# The interface between a minibinder and a HicB family protein

Target, a HicB family protein: MNTMTHKGYTARIEFDERDNIFVGRVLGLRVMISFHGETVAELHEAFAGAIEDFLSDCKEQGVKPEKPASGKLMLRVPPEVHGAALVAAQASGKSLNQWATEVIQRASRAY

Starting minibinder: SKERQKKMAKKGIKMLRRVTEESGLELADKLLKFVDRVEKLVDKGPPSKKLSRISEIMTTYVMSLKPDPTDETIEEILAEEEKLLN

Structure prediction before any mutation:
């Protein structure tokens, strides 16, 4: 539910009551990147450091780091699905982009 | 600062020790020995980058053992032991 962003990377933040700390996990990458902090300021510093270390590791290995999501999405859907989405968007008084954004956002919150 | 990074690394160590102790797994004792070696490394005062790396890795191991820790995950962690300690 709670997220934090740095340089376009998003991390999910959870409070660990047993250790009384915040723990973050970077989302959307194949590599697992986690960090922690006792305060919001420490958590943000740890997040920034984890991203810097990730980028540095990629440079040392000669690989291009996975980029954060650009916000651009190209989909191929069956024509009837496309038509149904257009109708639903119009019925809601929204552009297809606005409608699709809301649908994707709701579905994505399930995780 | 180096002192703050040392504190964060020790917190990560504490978290991993606790999760490992609570796991009840056959390989928990081996992982606890690894954790003890990491703590000794941190106490020696390595460079700030090493401390930050240790903190990140300890936290990652904690997350990999939740919510359902397995001996297979511990084996994977132990396989990376030499990289972290060097």

All structures were predicted, and every binding outcome was computed from them rather than measured.

## Charged positions on the binder's helices

Trial 1 changed the binder from E to K at position 56 and K to N at position 66, and the predicted verdict was destabilizing for binding. Binder E56 had hydrogen-bonded to the backbone of target A50, though close to the like-charged D53, while binder K66 had paired with target D16. The variant could not be placed reliably, and neither mutation could be blamed alone. The starting design remained the incumbent, the best so far and the basis for the next trial.

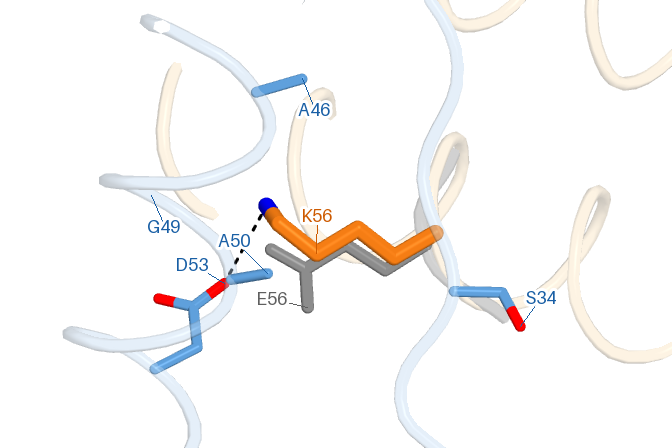
E to K at position 56 is shown with target S34, A50 and D53, with the old side chain gray, the new one orange and the target's residues blue. Only one of the repeated predictions is pictured each time, with dashes for its possible hydrogen bonds; the text follows the consensus of the predictions, so the two can differ.

For D to N at position 71, in trial 2, the call was that predicted binding stayed about flat. Neither side chain made lasting contact with the target from this site on helix 4, which probably explains why removing the charge mattered little. The mutation was not kept.

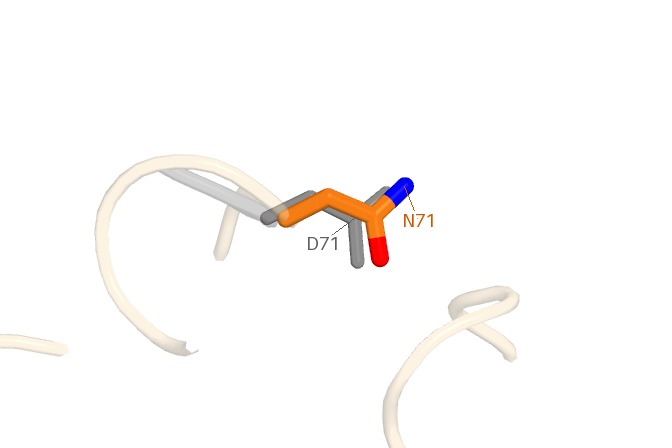
D to N at position 71 is shown, with no target residue near enough to draw.

Trial 3, R to Q at position 18 with M to Q at position 63, was expected to be highly detrimental to binding relative to the incumbent. Binder R18 had rested against target R18 and formed a salt bridge with target D19, and binder M63 had covered target V23. No dependable complex emerged, but glutamine would supply neither the charge of the first residue nor the nonpolar tip of the second.

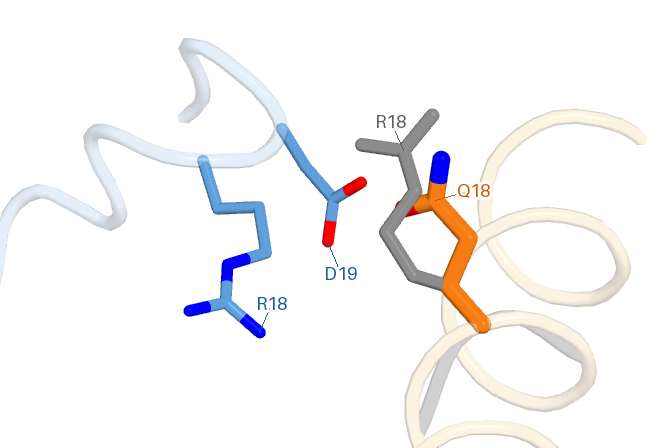
R to Q at position 18 is laid onto the earlier design's pose beside target R18 and D19.

In trial 4, E to K at position 22 and K to H at position 66 gave a worse predicted binder. Two salt bridges were at stake, binder E22 with target R18 and binder K66 with target D16. Lysine would face a like charge and histidine is mostly neutral, so both pairs may have suffered, although the new geometry was uncertain.

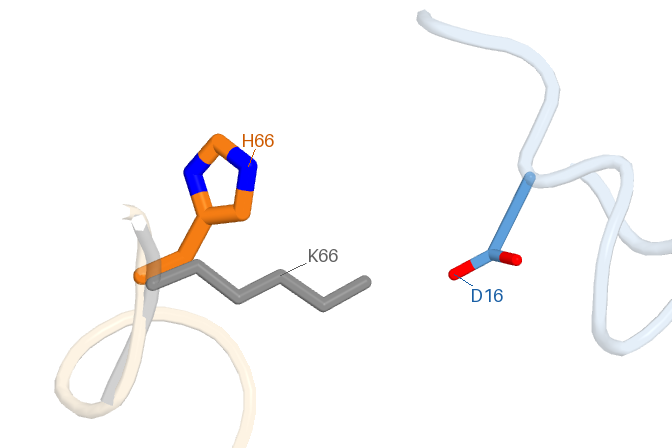
K to H at position 66 is laid onto the earlier design's pose beside target D16.

## Binder M15 and the surrounding contacts

Trial 5 combined M to H at position 15 with T to Q at position 60, rendering the modelled binder far less sticky. Binder M15, on helix 1, had nestled among target D19, I21 and H36. Binder T60, on helix 3, had touched target M32 and hydrogen-bonded to the backbone of S34. Either replacement could have spoiled a close fit, and the variant found no convincing placement.

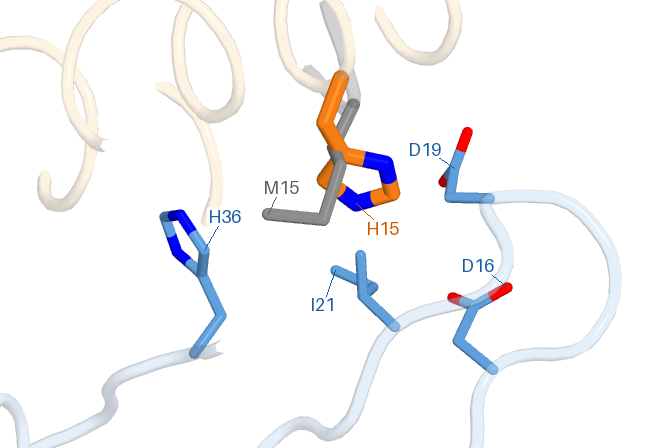
M to H at position 15 is laid onto the earlier design's pose among target D16, D19, I21 and H36.

Trial 6 introduced R to M at position 18 and E to M at position 22, and the computed verdict was strongly destabilizing for binding. The original residues had offered complementary charges to D19 and R18 in a target loop. The binding mode was unresolved, but methionine can form neither salt bridge, suggesting that nonpolar bulk was a poor substitute here.

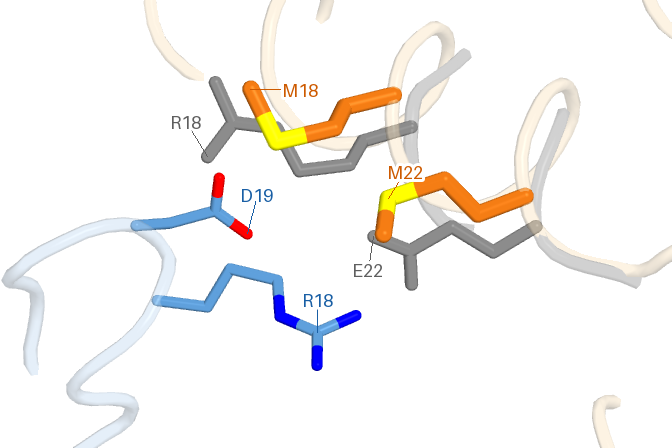
R to M at position 18 and E to M at position 22 are laid onto the earlier design's pose near target R18 and D19.

With S to K at position 52 and S to Q at position 55, in trial 7, predicted binding went down. Binder S52 had no persistent partner, and S55 only grazed target H36. These sparse contacts did not explain the result, and the variant gave no trustworthy structure to compare.

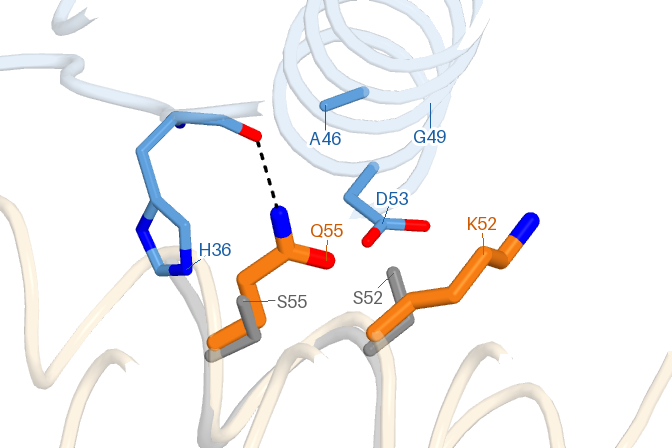
S to K at position 52 and S to Q at position 55 are shown with target H36, A46, G49 and D53.

Trial 8, M to K at position 15 with E to D at position 56, was predicted to be very detrimental to binding. Lysine would bring a charge into the patch that binder M15 had occupied against target I21, and the shorter aspartate might not reach the backbone of target A50. Without a reliable complex, both explanations remained conjectures.

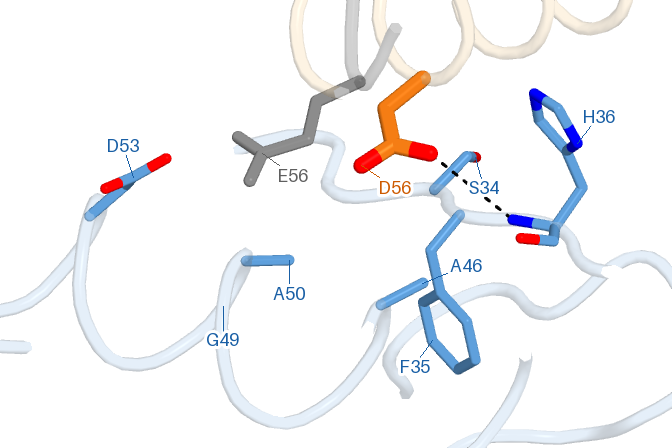
E to D at position 56 is shown with target S34, A46, A50 and D53.

In trial 9, M to N at position 15 alone made a much worse predicted binder. Although the variant's placement was uncertain, the single mutation isolated the importance of this position. Short, polar asparagine presumably could not fill the space that methionine had occupied against target D19, I21 and H36, a reading consistent with the histidine and lysine variants.

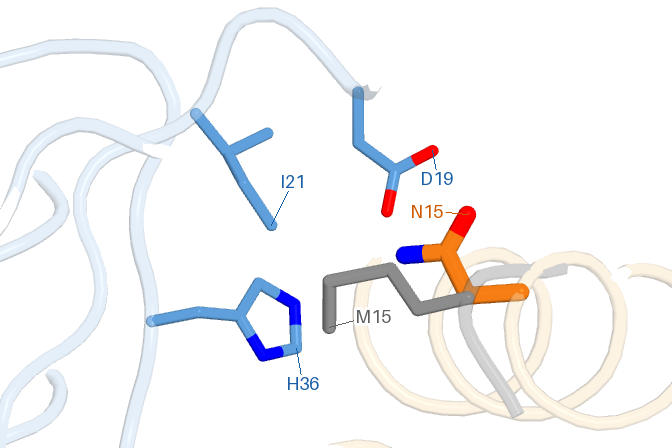
M to N at position 15 is shown with target D19, I21 and H36.

R to E at position 4 and K to S at position 66, in trial 10, left the modelled binder much less sticky. Binder R4 had paired with target E42, and binder K66 with target D16. No clear arrangement was predicted, but glutamate would tend to repel the first acid, and serine could not balance the charge of the second.

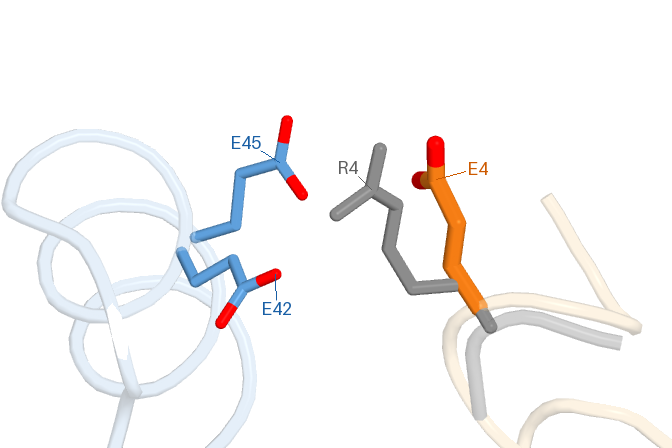
R to E at position 4 is shown with target E42 and E45.

Trial 11 joined R to M at position 18 with S to L at position 52, and the prediction was a large destabilization of binding. The complex was poorly defined. Binder S52 had no regular contact to lose, whereas binder R18 had paired with target D19. All three variants lacking this arginine had fared badly, which implicated it, although each carried a second mutation.

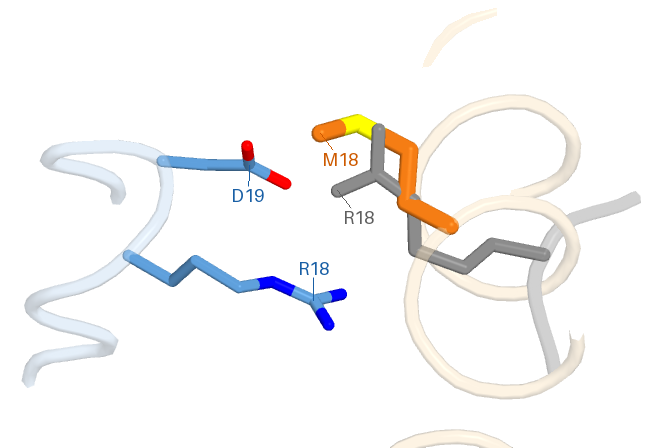
R to M at position 18 is shown with target R18 and D19.

## Helix 3 against the target's strands and helix

For T to E at position 59 and K to R at position 66, in trial 12, computed binding was sharply down. Binder T59 had lain against target S34 and F35 and hydrogen-bonded to H36. Arginine could in principle preserve the salt bridge to target D16, making a longer, charged residue against the strand the likelier cause. No firm structure was available to test this, and the starting design remained the incumbent.

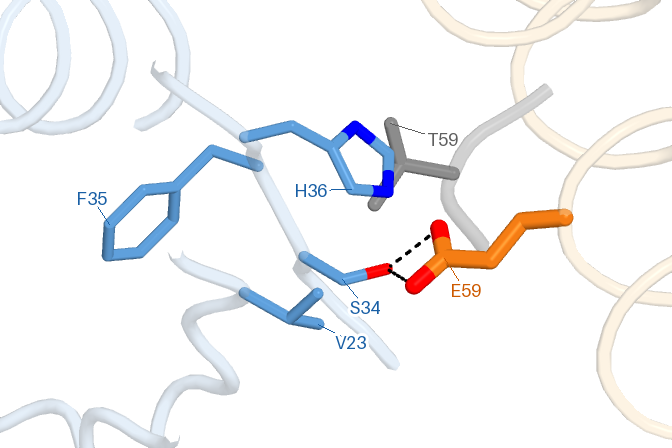
T to E at position 59 is shown with target V23, S34, F35 and H36.

Trial 13, S to R at position 52, was expected to benefit binding relative to the incumbent. Where serine had made no sustained contact, arginine lay over G49 in the target's helix and formed a salt bridge with D53. Binder K49 also gained a salt bridge to target D57. Because the lysine and leucine variants had fared worse, albeit with other mutations, arginine's reach and broad charged group may have mattered more than charge or bulk alone. This variant became the incumbent.

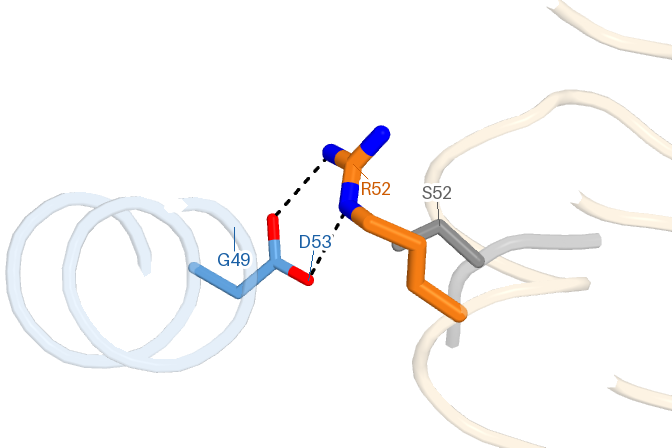
S to R at position 52 is shown with target G49 and D53.

In trial 14, E to N at position 56 and P to E at position 67 produced a far better predicted binder. Binder E56 had sat against target S34 and A50, near the negative D53, whereas neutral N56 hydrogen-bonded to the backbone of target A46. Binder E67 formed a salt bridge with target R25, where proline had lacked a partner. Relief of repulsion and the new charge pair may both have contributed, and the two mutations were carried forward together.

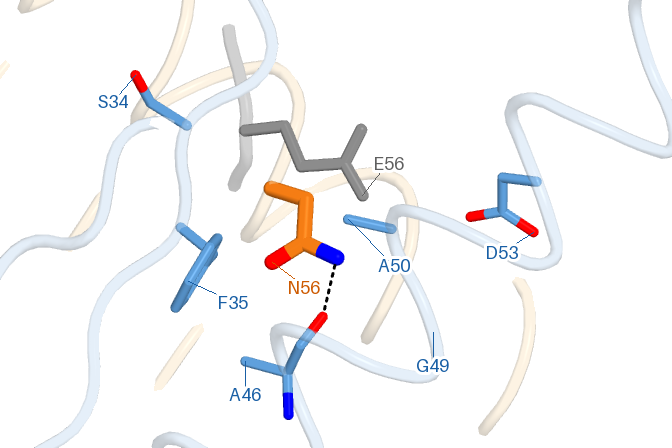
E to N at position 56 is shown with target S34, A46, A50 and D53.

R to A at position 4 and T to Y at position 59, in trial 15, rendered the modelled binder far less sticky. Alanine would give up binder R4's contact with target E42, and tyrosine was perhaps too large for threonine's place against target S34, F35 and H36. The variant could not be positioned with confidence, and the incumbent stood.

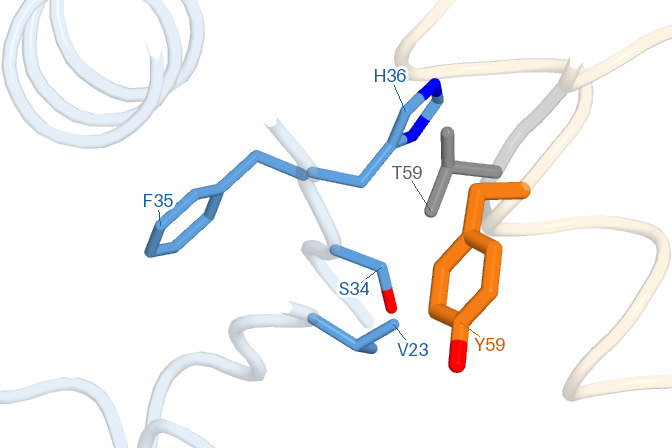
T to Y at position 59 is shown with target V23, S34, F35 and H36.

Trial 16 made one mutation, T to S at position 60, and the predicted verdict was destabilizing for binding. Serine kept the hydrogen bond to the backbone of target S34 but lost the contact with target M32. Threonine's extra methyl group therefore appeared to provide useful packing, although contacts elsewhere shifted too. Threonine was retained.

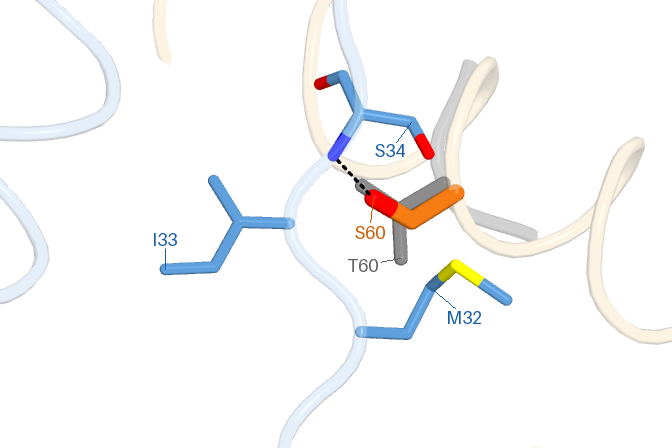
T to S at position 60 is shown with target M32, I33 and S34.

For K to R at position 11 and N to S at position 56, in trial 17, the call was a fall in predicted binding. Binder R11 preserved lysine's hydrogen bond to the backbone of target D19 and added a salt bridge with E38. Binder S56 bonded to the backbone of target S34 instead of A46, while binder R4 and M8 lost their packing against target E42. These rearrangements may have outweighed the added salt bridge, and neither mutation was kept.

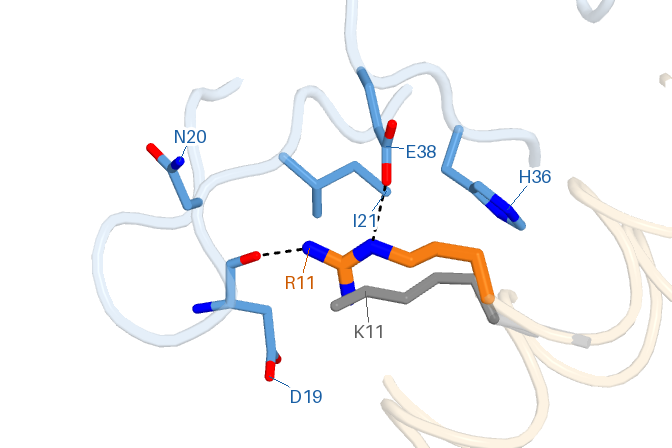
K to R at position 11 is shown with target D19, I21, H36 and E38.

Trial 18, S to Y at position 48 with M to E at position 63, was predicted to be beneficial for binding. Unlike serine, binder Y48 reached target E45 with a hydrogen bond. Binder E63 lay against target V23 and S34 as methionine had, and binder R4 and K49 gained salt bridges with target E38 and E52, respectively. The credit could not be divided, and both mutations entered the incumbent.

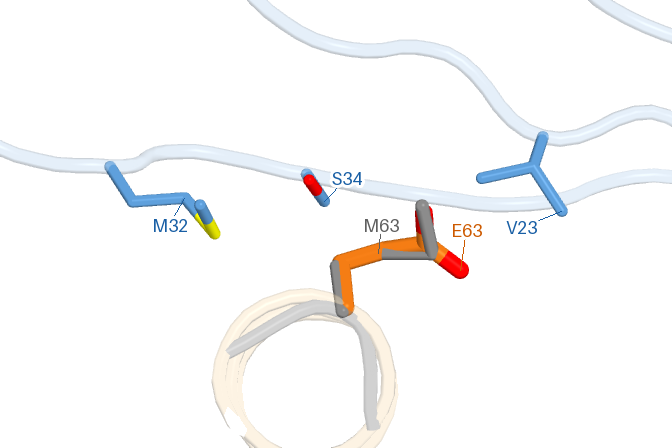
M to E at position 63 is shown with target V23, M32 and S34.

In trial 19, T to Q at position 60 and K to N at position 83 yielded a worse predicted binder. Binder Q60 still touched target M32 but lacked threonine's hydrogen bond to the S34 backbone. On helix 4, binder N83 gave up lysine's salt bridge with target D57. Either loss could account for the decline, and the incumbent was unchanged.

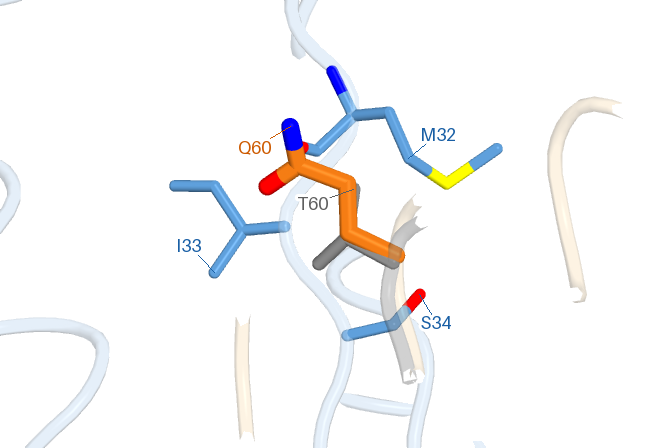
T to Q at position 60 is shown with target M32, I33 and S34.

## The interface as a whole

The best design overall came from trial 18 and was predicted to bind far better than the start. It carried S to Y at position 48, S to R at position 52, E to N at position 56, M to E at position 63 and P to E at position 67.

Final sequence: SKERQKKMAKKGIKMLRRVTEESGLELADKLLKFVDRVEKLVDKGPPYKKLRRISNIMTTYVESLKEDPTDETIEEILAEEEKLLN

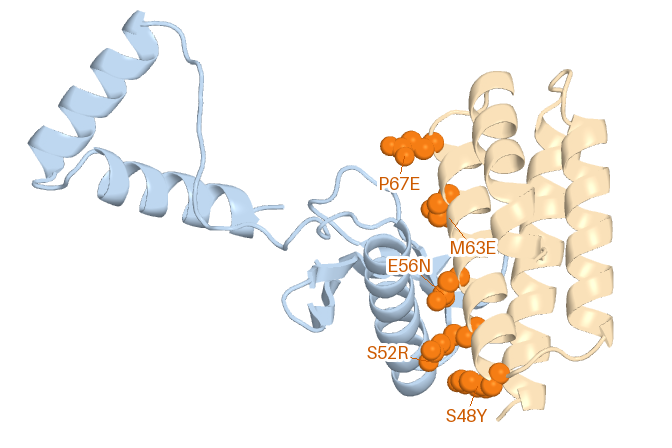
The final complex is shown with the target pale blue, the binder pale orange and the side chains that differ from the start as orange spheres.

The predictions favored a close fit against the target's strands: a long nonpolar methionine at binder position 15 against target I21 and H36, and compact threonines at positions 59 and 60 offering both packing and hydrogen bonds. Single mutations supported positions 15 and 60, whereas the evidence for position 59 came from pairs. Binder position 63 accommodated either methionine or glutamate against target V23.

Around this center, the predictions favored complementary charges, most clearly arginine at binder position 52 facing the target's acidic helix. Paired mutations also pointed to positive residues at binder positions 4, 18, 66 and 83, opposite target E42, D19, D16 and D57, and to glutamates at positions 22 and 67, opposite target R18 and R25. With the same caveat, they favored binder N56 and Y48 as hydrogen-bonding partners for the target's helix.

The changes to avoid, according to these predictions, were polar or charged replacements at binder position 15, larger residues at 59, loss of either the methyl or the hydroxyl group at 60, an acid at 56 beside target D53, and removal or reversal of the charges that paired with the target.